Nanobody substitutions against a bacterial acylphosphatase

The target is a bacterial acylphosphatase, a small enzyme that hydrolyses acyl phosphates. The site comprises several β-strands, a neighbouring helix and a loop. All structures and binding effects described here are model predictions, and experiments might show otherwise.

Target sequence: MEDNTKIKVIISGRVQGVFYRAHTKDEADRLDIKGYVKNLPNGCVEAVFQGQAKAVSQMTDWCRKGPGAARVDHVLAEKIKKLSEYKDFEIRY

Starting nanobody sequence: QVQLQESGGGLVQAGGSLRLSCAASGGTSRLILMGWFRQAPGKEREFVAASFWRIDGTYYADSVRGRFTISRDNAKNTVYLEMNSLKPEDTAVYYCAANTPTFFFLSDPSEYNFWGQGTQVTVSS

The predicted pose of the binder on its target:
Amino acid sequence: MEDNTKIKVIISGRVQGVFYRAHTKDEADRLDIKGYVKNLPNGCVEAVFQGQAKAVSQMTDWCRKGPGAARVDHVLAEKIKKLSEYKDFEIRY
Amino acid sequence: QVQLQESGGGLVQAGGSLRLSCAASGGTSRLILMGWFRQAPGKEREFVAASFWRIDGTYYADSVRGRFTISRDNAKNTVYLEMNSLKPEDTAVYYCAANTPTFFFLSDPSEYNFWGQGTQVTVSS
Repeated sequence: MEDNTKIKVIISGRVQGVFYRAHTKDEADRLDIKGYVKNLPNGCVEAVFQGQAKAVSQMTDWCRKGPGAARVDHVLAEKIKKLSEYKDFEIRY
Repeated sequence: QVQLQESGGGLVQAGGSLRLSCAASGGTSRLILMGWFRQAPGKEREFVAASFWRIDGTYYADSVRGRFTISRDNAKNTVYLEMNSLKPEDTAVYYCAANTPTFFFLSDPSEYNFWGQGTQVTVSS
């Protein structure tokens, strides 16, 4: 099943304190994406997206815009080869 | 236009160490990430390590994690790769690479805008 993938993204910009994580969870749930989203101490948002390749691509496209209050400067992505299985999408603190 | 110059390559015995440097010049204020790729003869260029330029964050290929350390000195516009416990399979030309786009896959060389000329690392057994 070549269309199942898992990626880690780091989103930089004005992305904390703007409901980025909450909107990310809403979008991930709509796309049936598993994983997590959390704030990092350096001001970035980190997320892992596990799902069908098309859905994960749509999720990363959404991340480039984010919610209206956010200013997304950069999205760095990396494919994850290690198989931790996520059962849902959660906001981590 | 950002220009990258590598140095520090050479010949070393297995188990040894080398330190590579990559000096950046021109327009460096817009850099997001700098890092290293390598290419062995007959193989595709593969990701080694990268560091965010202005904030904390480092990334490593699985094959080098725990053996290689990337660091930076922003005052000198320079990124370093400390290579320890070197193995013959680490033999390659090492390229410095840098990026400014708003979205990119870390391990995809086609998404990097700036490249150095490369420095040879040869690890003998």

Residues are numbered sequentially along each chain, not by an antibody scheme. Each mutant carries one substitution in the nanobody and is compared with the baseline, the best design so far. The first baseline is the starting nanobody, whose position on the target is uncertain.

Mutant 1. L106T replaces a CDR3 leucine, whose contacts cannot yet be assigned, with a smaller polar residue. In terms of predicted binding, this is a step backward. The mutant has no reliable placement either, so contacts offer no explanation.

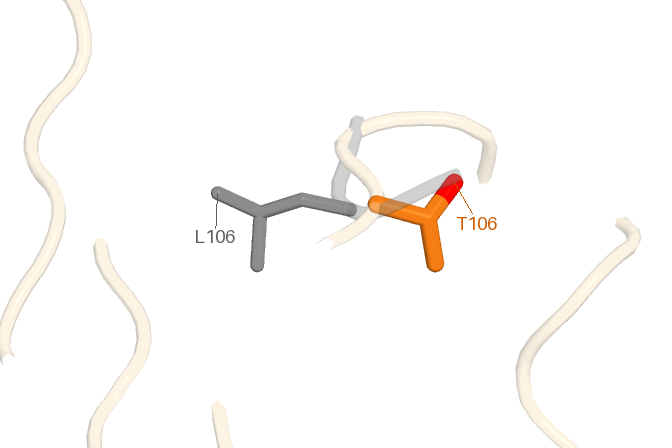
L106T, with the old binder laid onto the new pose and no target residue near enough to draw; in close-ups the old side chain is gray, the new one orange and target residues blue. In every panel, a dashed line is a polar contact in that particular model; the discussion ignores those that don't recur across predictions.

Mutant 2. F52I exchanges a CDR2 aromatic ring, also without known partners, for a branched aliphatic group. The resulting nanobody is predicted to bind more loosely than the baseline. Its docking remains uncertain, leaving the cause open.

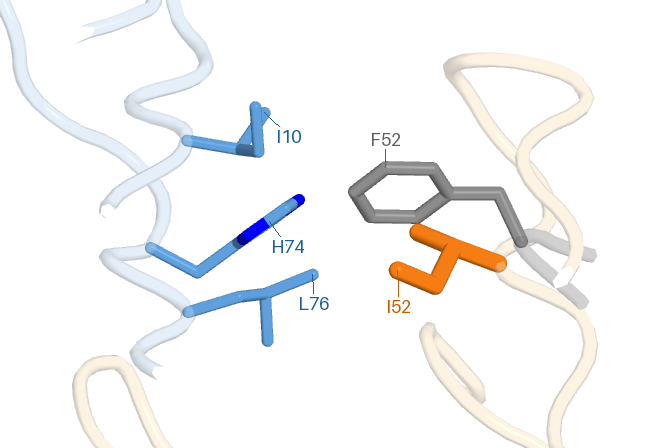
F52I with target residues Ile10, His74 and Leu76.

Mutant 3. I55T shortens another CDR2 side chain of unknown contacts and adds a hydroxyl. Modelled binding deteriorates. Neither version is placed well enough to show why.

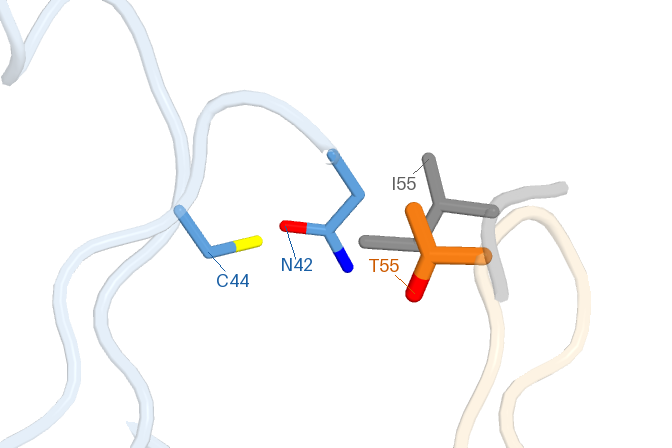
I55T with target residues Asn42 and Cys44.

Mutant 4. E111D shortens a CDR3 acid, whose contacts are likewise undefined, and keeps its charge. Predicted affinity increases, and E111D enters the baseline. The nanobody now adopts a credible pose, although Asp111 has no consistent target contact. The effect may be indirect, perhaps through the conformation of CDR3.

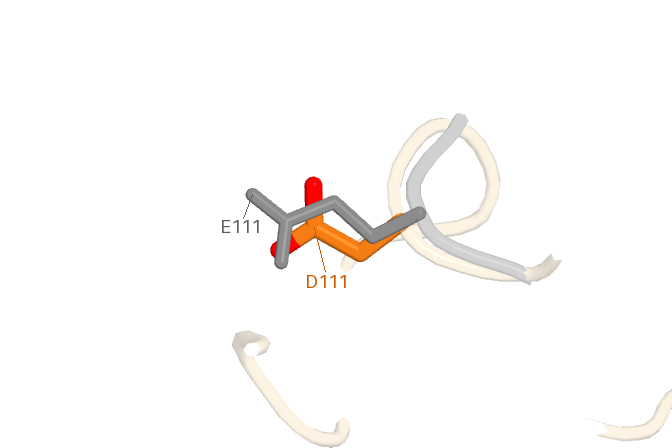
E111D, with no target residue near enough to draw.

Mutant 5. F103L alters a CDR3 ring that rests against the target's helix at Thr60 and Arg64 and its strand at Val75 and Ala77. Carrying it, the nanobody is predicted to bind worse. Leucine keeps only Arg64 and Val75. Binder Tyr59 gains target Ile10, and the backbone of binder Pro101 hydrogen-bonds to target His74, but these apparently cannot replace a ring spanning helix and strand.

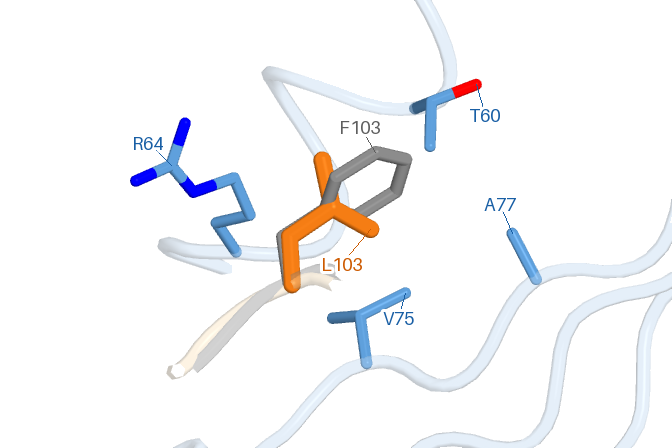
F103L with target residues Thr60, Arg64, Val75 and Ala77.

Mutant 6. F104Y adds a hydroxyl to a CDR3 residue that lies against target Leu76 and forms backbone-to-backbone hydrogen bonds with target Val75 and Ala77. The computed result is a setback. The pose becomes unreliable, which the contacts do not explain, since tyrosine offers the same backbone groups.

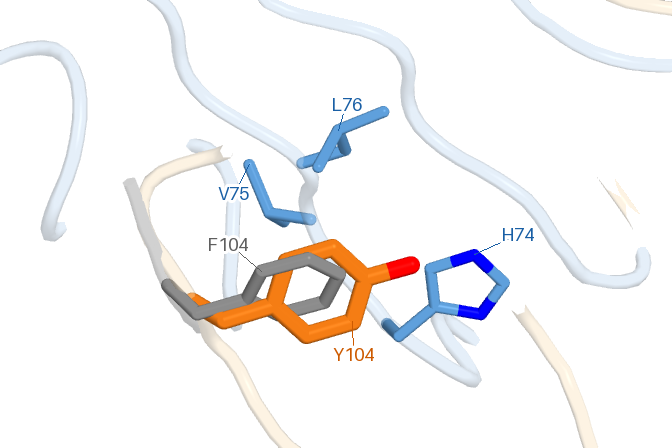
F104Y with target residues His74, Val75 and Leu76.

Mutant 7. F104W enlarges the same ring beside target Leu76. For predicted binding, this is neither a gain nor a loss, and the baseline stands. Trp104 preserves the backbone bonds and spreads across target His74, Val75 and Leu76, while binder Phe103 loses target Thr60. The two changes may offset each other.

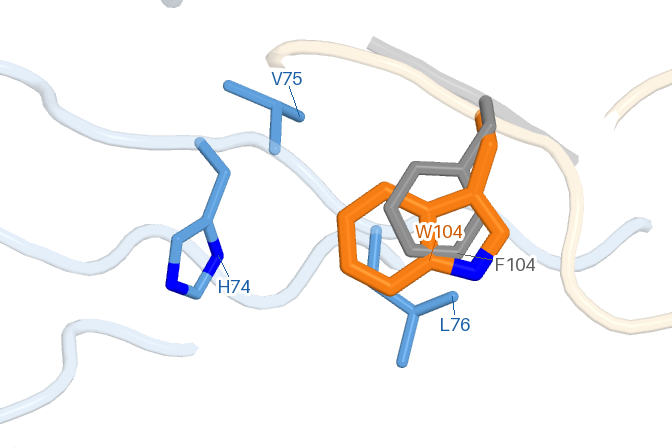
F104W with target residues His74, Val75 and Leu76.

Mutant 8. N99I makes a polar CDR3 residue hydrophobic at a position with no persistent target contact. The mutant is modelled as a tighter binder, and N99I joins E111D in the baseline. Ile99 does not engage the target either, so any benefit plausibly arises from packing within the nanobody.

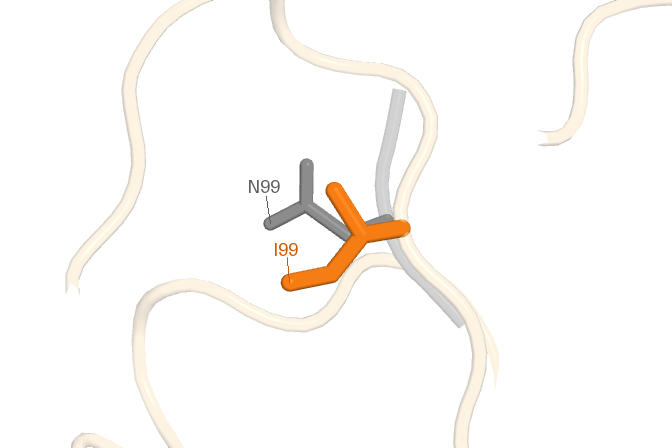
N99I, with no target residue near enough to draw.

Mutant 9. F105W enlarges a CDR3 ring that contacts target Ile7 and Ala77. Predicted binding holds steady, and the substitution is not retained. Tryptophan keeps those partners and also reaches target Glu78 and Lys79. Covering these charged residues seems to add little.

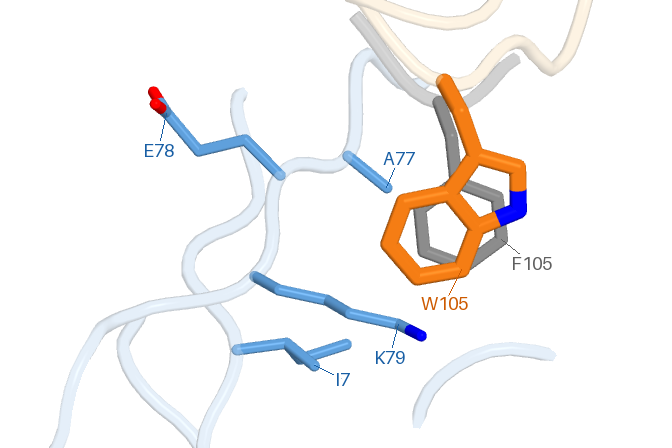
F105W with target residues Ile7, Ala77, Glu78 and Lys79.

Mutant 10. L106F changes a CDR3 leucine that now sits against target Leu76 and shares a backbone hydrogen bond with target Ala77. Predicted affinity decreases sharply. The nanobody no longer has a dependable pose. The rigid ring may fit poorly where leucine fits well, disturbing the adjoining backbone pairing.

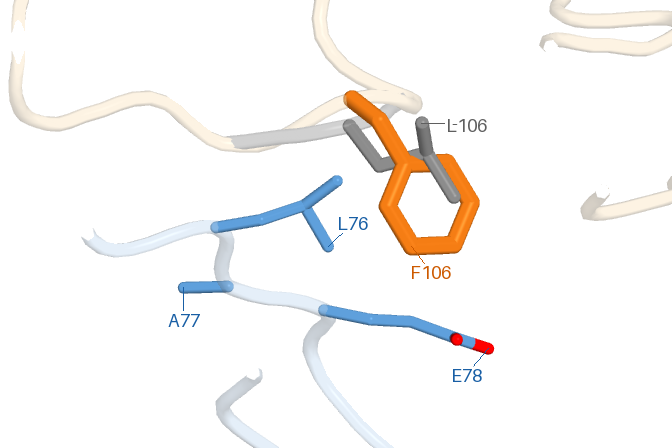
L106F with target residues Leu76, Ala77 and Glu78.

Mutant 11. P101K puts a flexible, positive side chain in place of a CDR3 proline that makes no lasting target contact. The nanobody is predicted to bind far better, and P101K is carried forward with E111D and N99I. Lys101 also stays off the target, but binder Phe105 now meets target Lys79. Removing proline's constraint may let the loop settle better, though the contacts alone do not explain so large a gain.

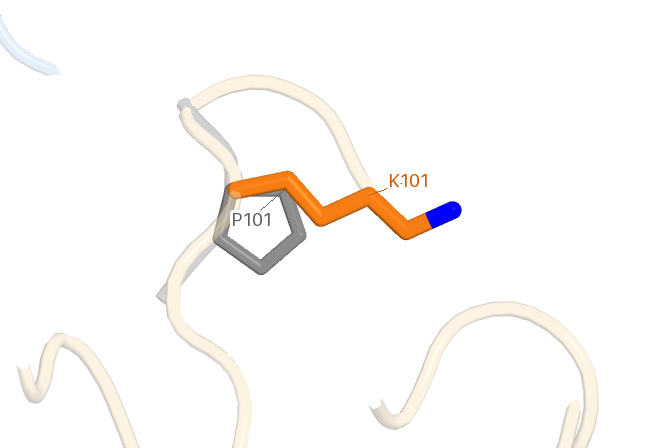
P101K, with no target residue near enough to draw.

Mutant 12. F103P removes the ring that bridges target Thr60, Arg64, Val75 and Ala77. The prediction is a large setback. Like leucine, proline retains only Arg64 and Val75. Binder Thr102 also trades its backbone-to-backbone bond with target Val75 for another hydrogen bond to that backbone, and binder Phe105 gains target Glu78. Proline probably compounds the lost packing by distorting the paired segment.

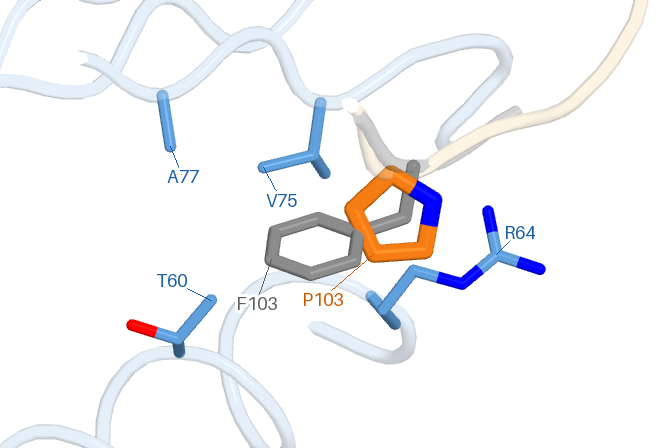
F103P with target residues Thr60, Arg64, Val75 and Ala77.

Mutant 13. F52E substitutes an acid for the CDR2 ring, which now contacts target Ile10, His74 and Leu76. In predicted binding it neither gains nor loses, so Phe52 stays. Glu52 gives up the packing but hydrogen-bonds to His74, while binder Phe104 and Phe105 gain target His74 and Glu78, respectively. These additions may compensate; the earlier isoleucine could not form such a side-chain bond.

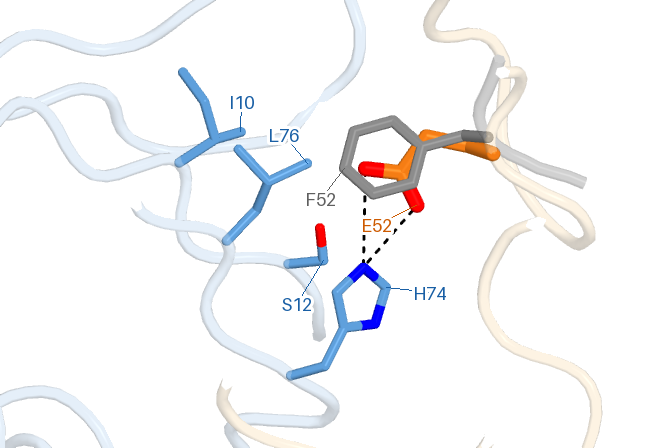
F52E with target residues Ile10, Ser12, His74 and Leu76.

Mutant 14. L33K introduces a charge at a CDR1 leucine that only grazes target Leu76. The product is predicted to be a much looser binder. Lys33 lies against target His74, binder Ile32 and Phe52 both lose that histidine, and Phe52 also loses target Ile10. Leucine probably supports its neighbours' packing in a way that a long, charged side chain cannot.

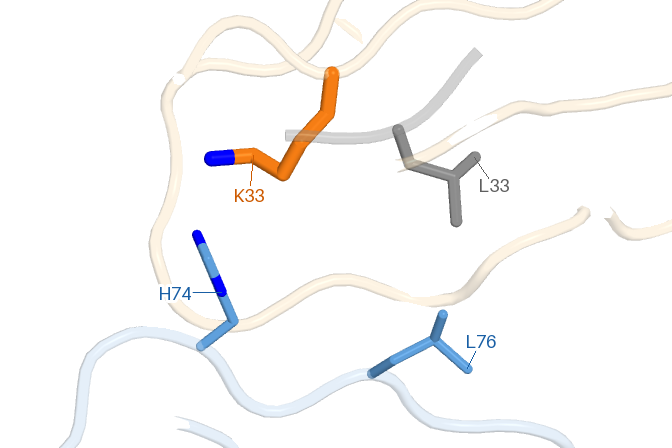
L33K with target residues His74 and Leu76.

Mutant 15. I32N makes a CDR1 residue beside target His74 polar. Computed binding is essentially unchanged, and the baseline keeps Ile32. Asparagine rests against the same histidine, suggesting that a compact side chain suffices without being hydrophobic.

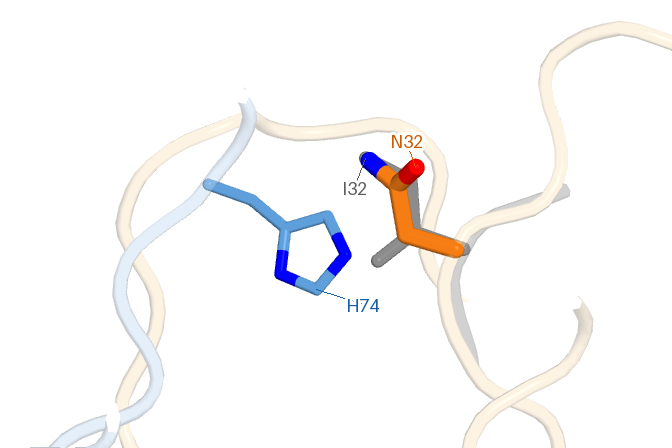
I32N with target residue His74.

Mutant 16. I55N changes the CDR2 isoleucine, which now lightly brushes target Ser12, Asn42, Cys44 and His74. Predicted affinity falls. Asn55 hydrogen-bonds to His74, but binder Phe52 loses target Ile10. Because threonine also fared worse, a nonpolar side chain here may help to position CDR2.

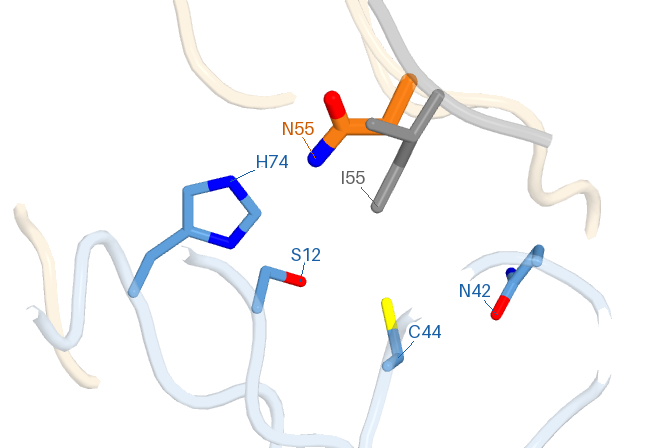
I55N with target residues Ser12, Asn42, Cys44 and His74.

Mutant 17. I32Y places a large aromatic group where CDR1 isoleucine meets target His74. With it, the nanobody is expected to bind worse. Tyr32 contacts His74 and both touches and hydrogen-bonds to target Ser12, and binder Phe105 regains target Ile7. However, binder Phe52 and Thr102 lose His74, suggesting that the ring crowds them out.

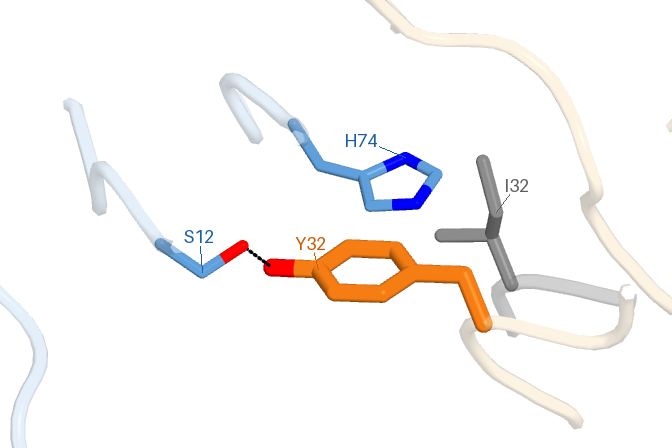
I32Y with target residues Ser12 and His74.

Mutant 18. L106P replaces the CDR3 leucine that contacts target Leu76 and pairs with the backbone of target Ala77. The modelled effect is a setback. Pro106 touches Leu76 and target Glu78, which binder Phe105 also reaches, but the bond to Ala77 disappears. Proline has no amide hydrogen to donate, which likely accounts for the loss.

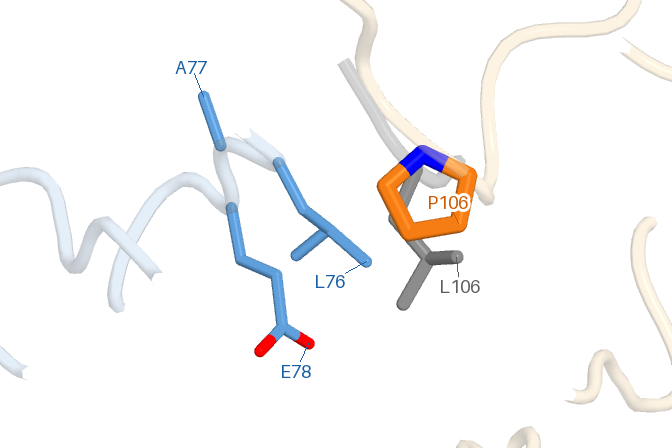
L106P with target residues Leu76, Ala77 and Glu78.

Mutant 19. F104Y recurs, now in a baseline containing N99I and P101K, where Phe104 still contacts target Leu76 and pairs with target Val75 and Ala77. Predicted binding is neither better nor worse, and Phe104 stays. Tyrosine preserves all these interactions. The contrast with mutant 6 suggests that tolerance of the hydroxyl depends on the rest of the loop.

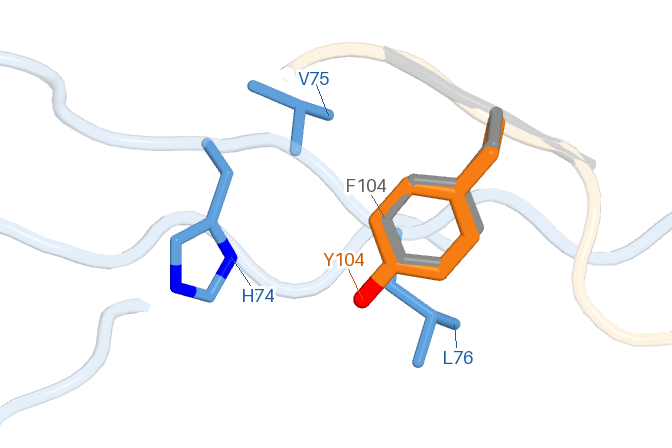
F104Y with target residues His74, Val75 and Leu76.

The best design overall is mutant 11, which combines N99I, P101K and E111D. It has a confidently modelled interface and is predicted to bind far better than the starting nanobody.

Final nanobody sequence: QVQLQESGGGLVQAGGSLRLSCAASGGTSRLILMGWFRQAPGKEREFVAASFWRIDGTYYADSVRGRFTISRDNAKNTVYLEMNSLKPEDTAVYYCAAITKTFFFLSDPSDYNFWGQGTQVTVSS

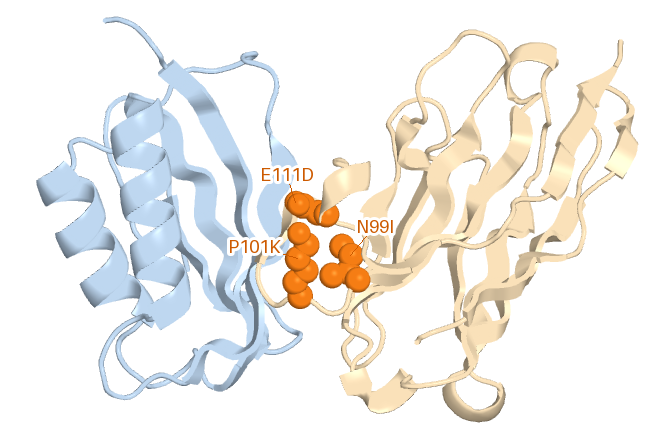
The final complex, with the target pale blue, the binder pale orange and the side chains that differ from the start as orange spheres.

The predictions favor a CDR3 that pairs with the target strand from His74 to Ala77. Binder Thr102, Phe104 and Leu106 supply backbone hydrogen bonds to target Val75 and Ala77. Binder position 103 prefers phenylalanine, which bridges that strand and the helix, and position 106 prefers leucine against target Leu76. Positions 104 and 105 accept aromatic side chains, with no advantage from tryptophan. Away from the contacts, Ile99, Lys101 and Asp111 are favored, probably because they shape the loop.

In the other loops, the predictions favor a compact residue at binder position 32 beside target His74, and nonpolar Leu33 and Ile55. Position 52 takes either phenylalanine, covering target Ile10, His74 and Leu76, or glutamate, bonding to His74. Binder Tyr59 against target Leu76 and the backbone bond from binder Asp56 to target Asn42 complete the interface, though neither residue is varied. The predictions disfavor proline at 101, 103 or 106, leucine at 103, phenylalanine or threonine at 106, lysine at 33, tyrosine at 32, isoleucine at 52 and small polar residues at 55, even where these add contacts of their own.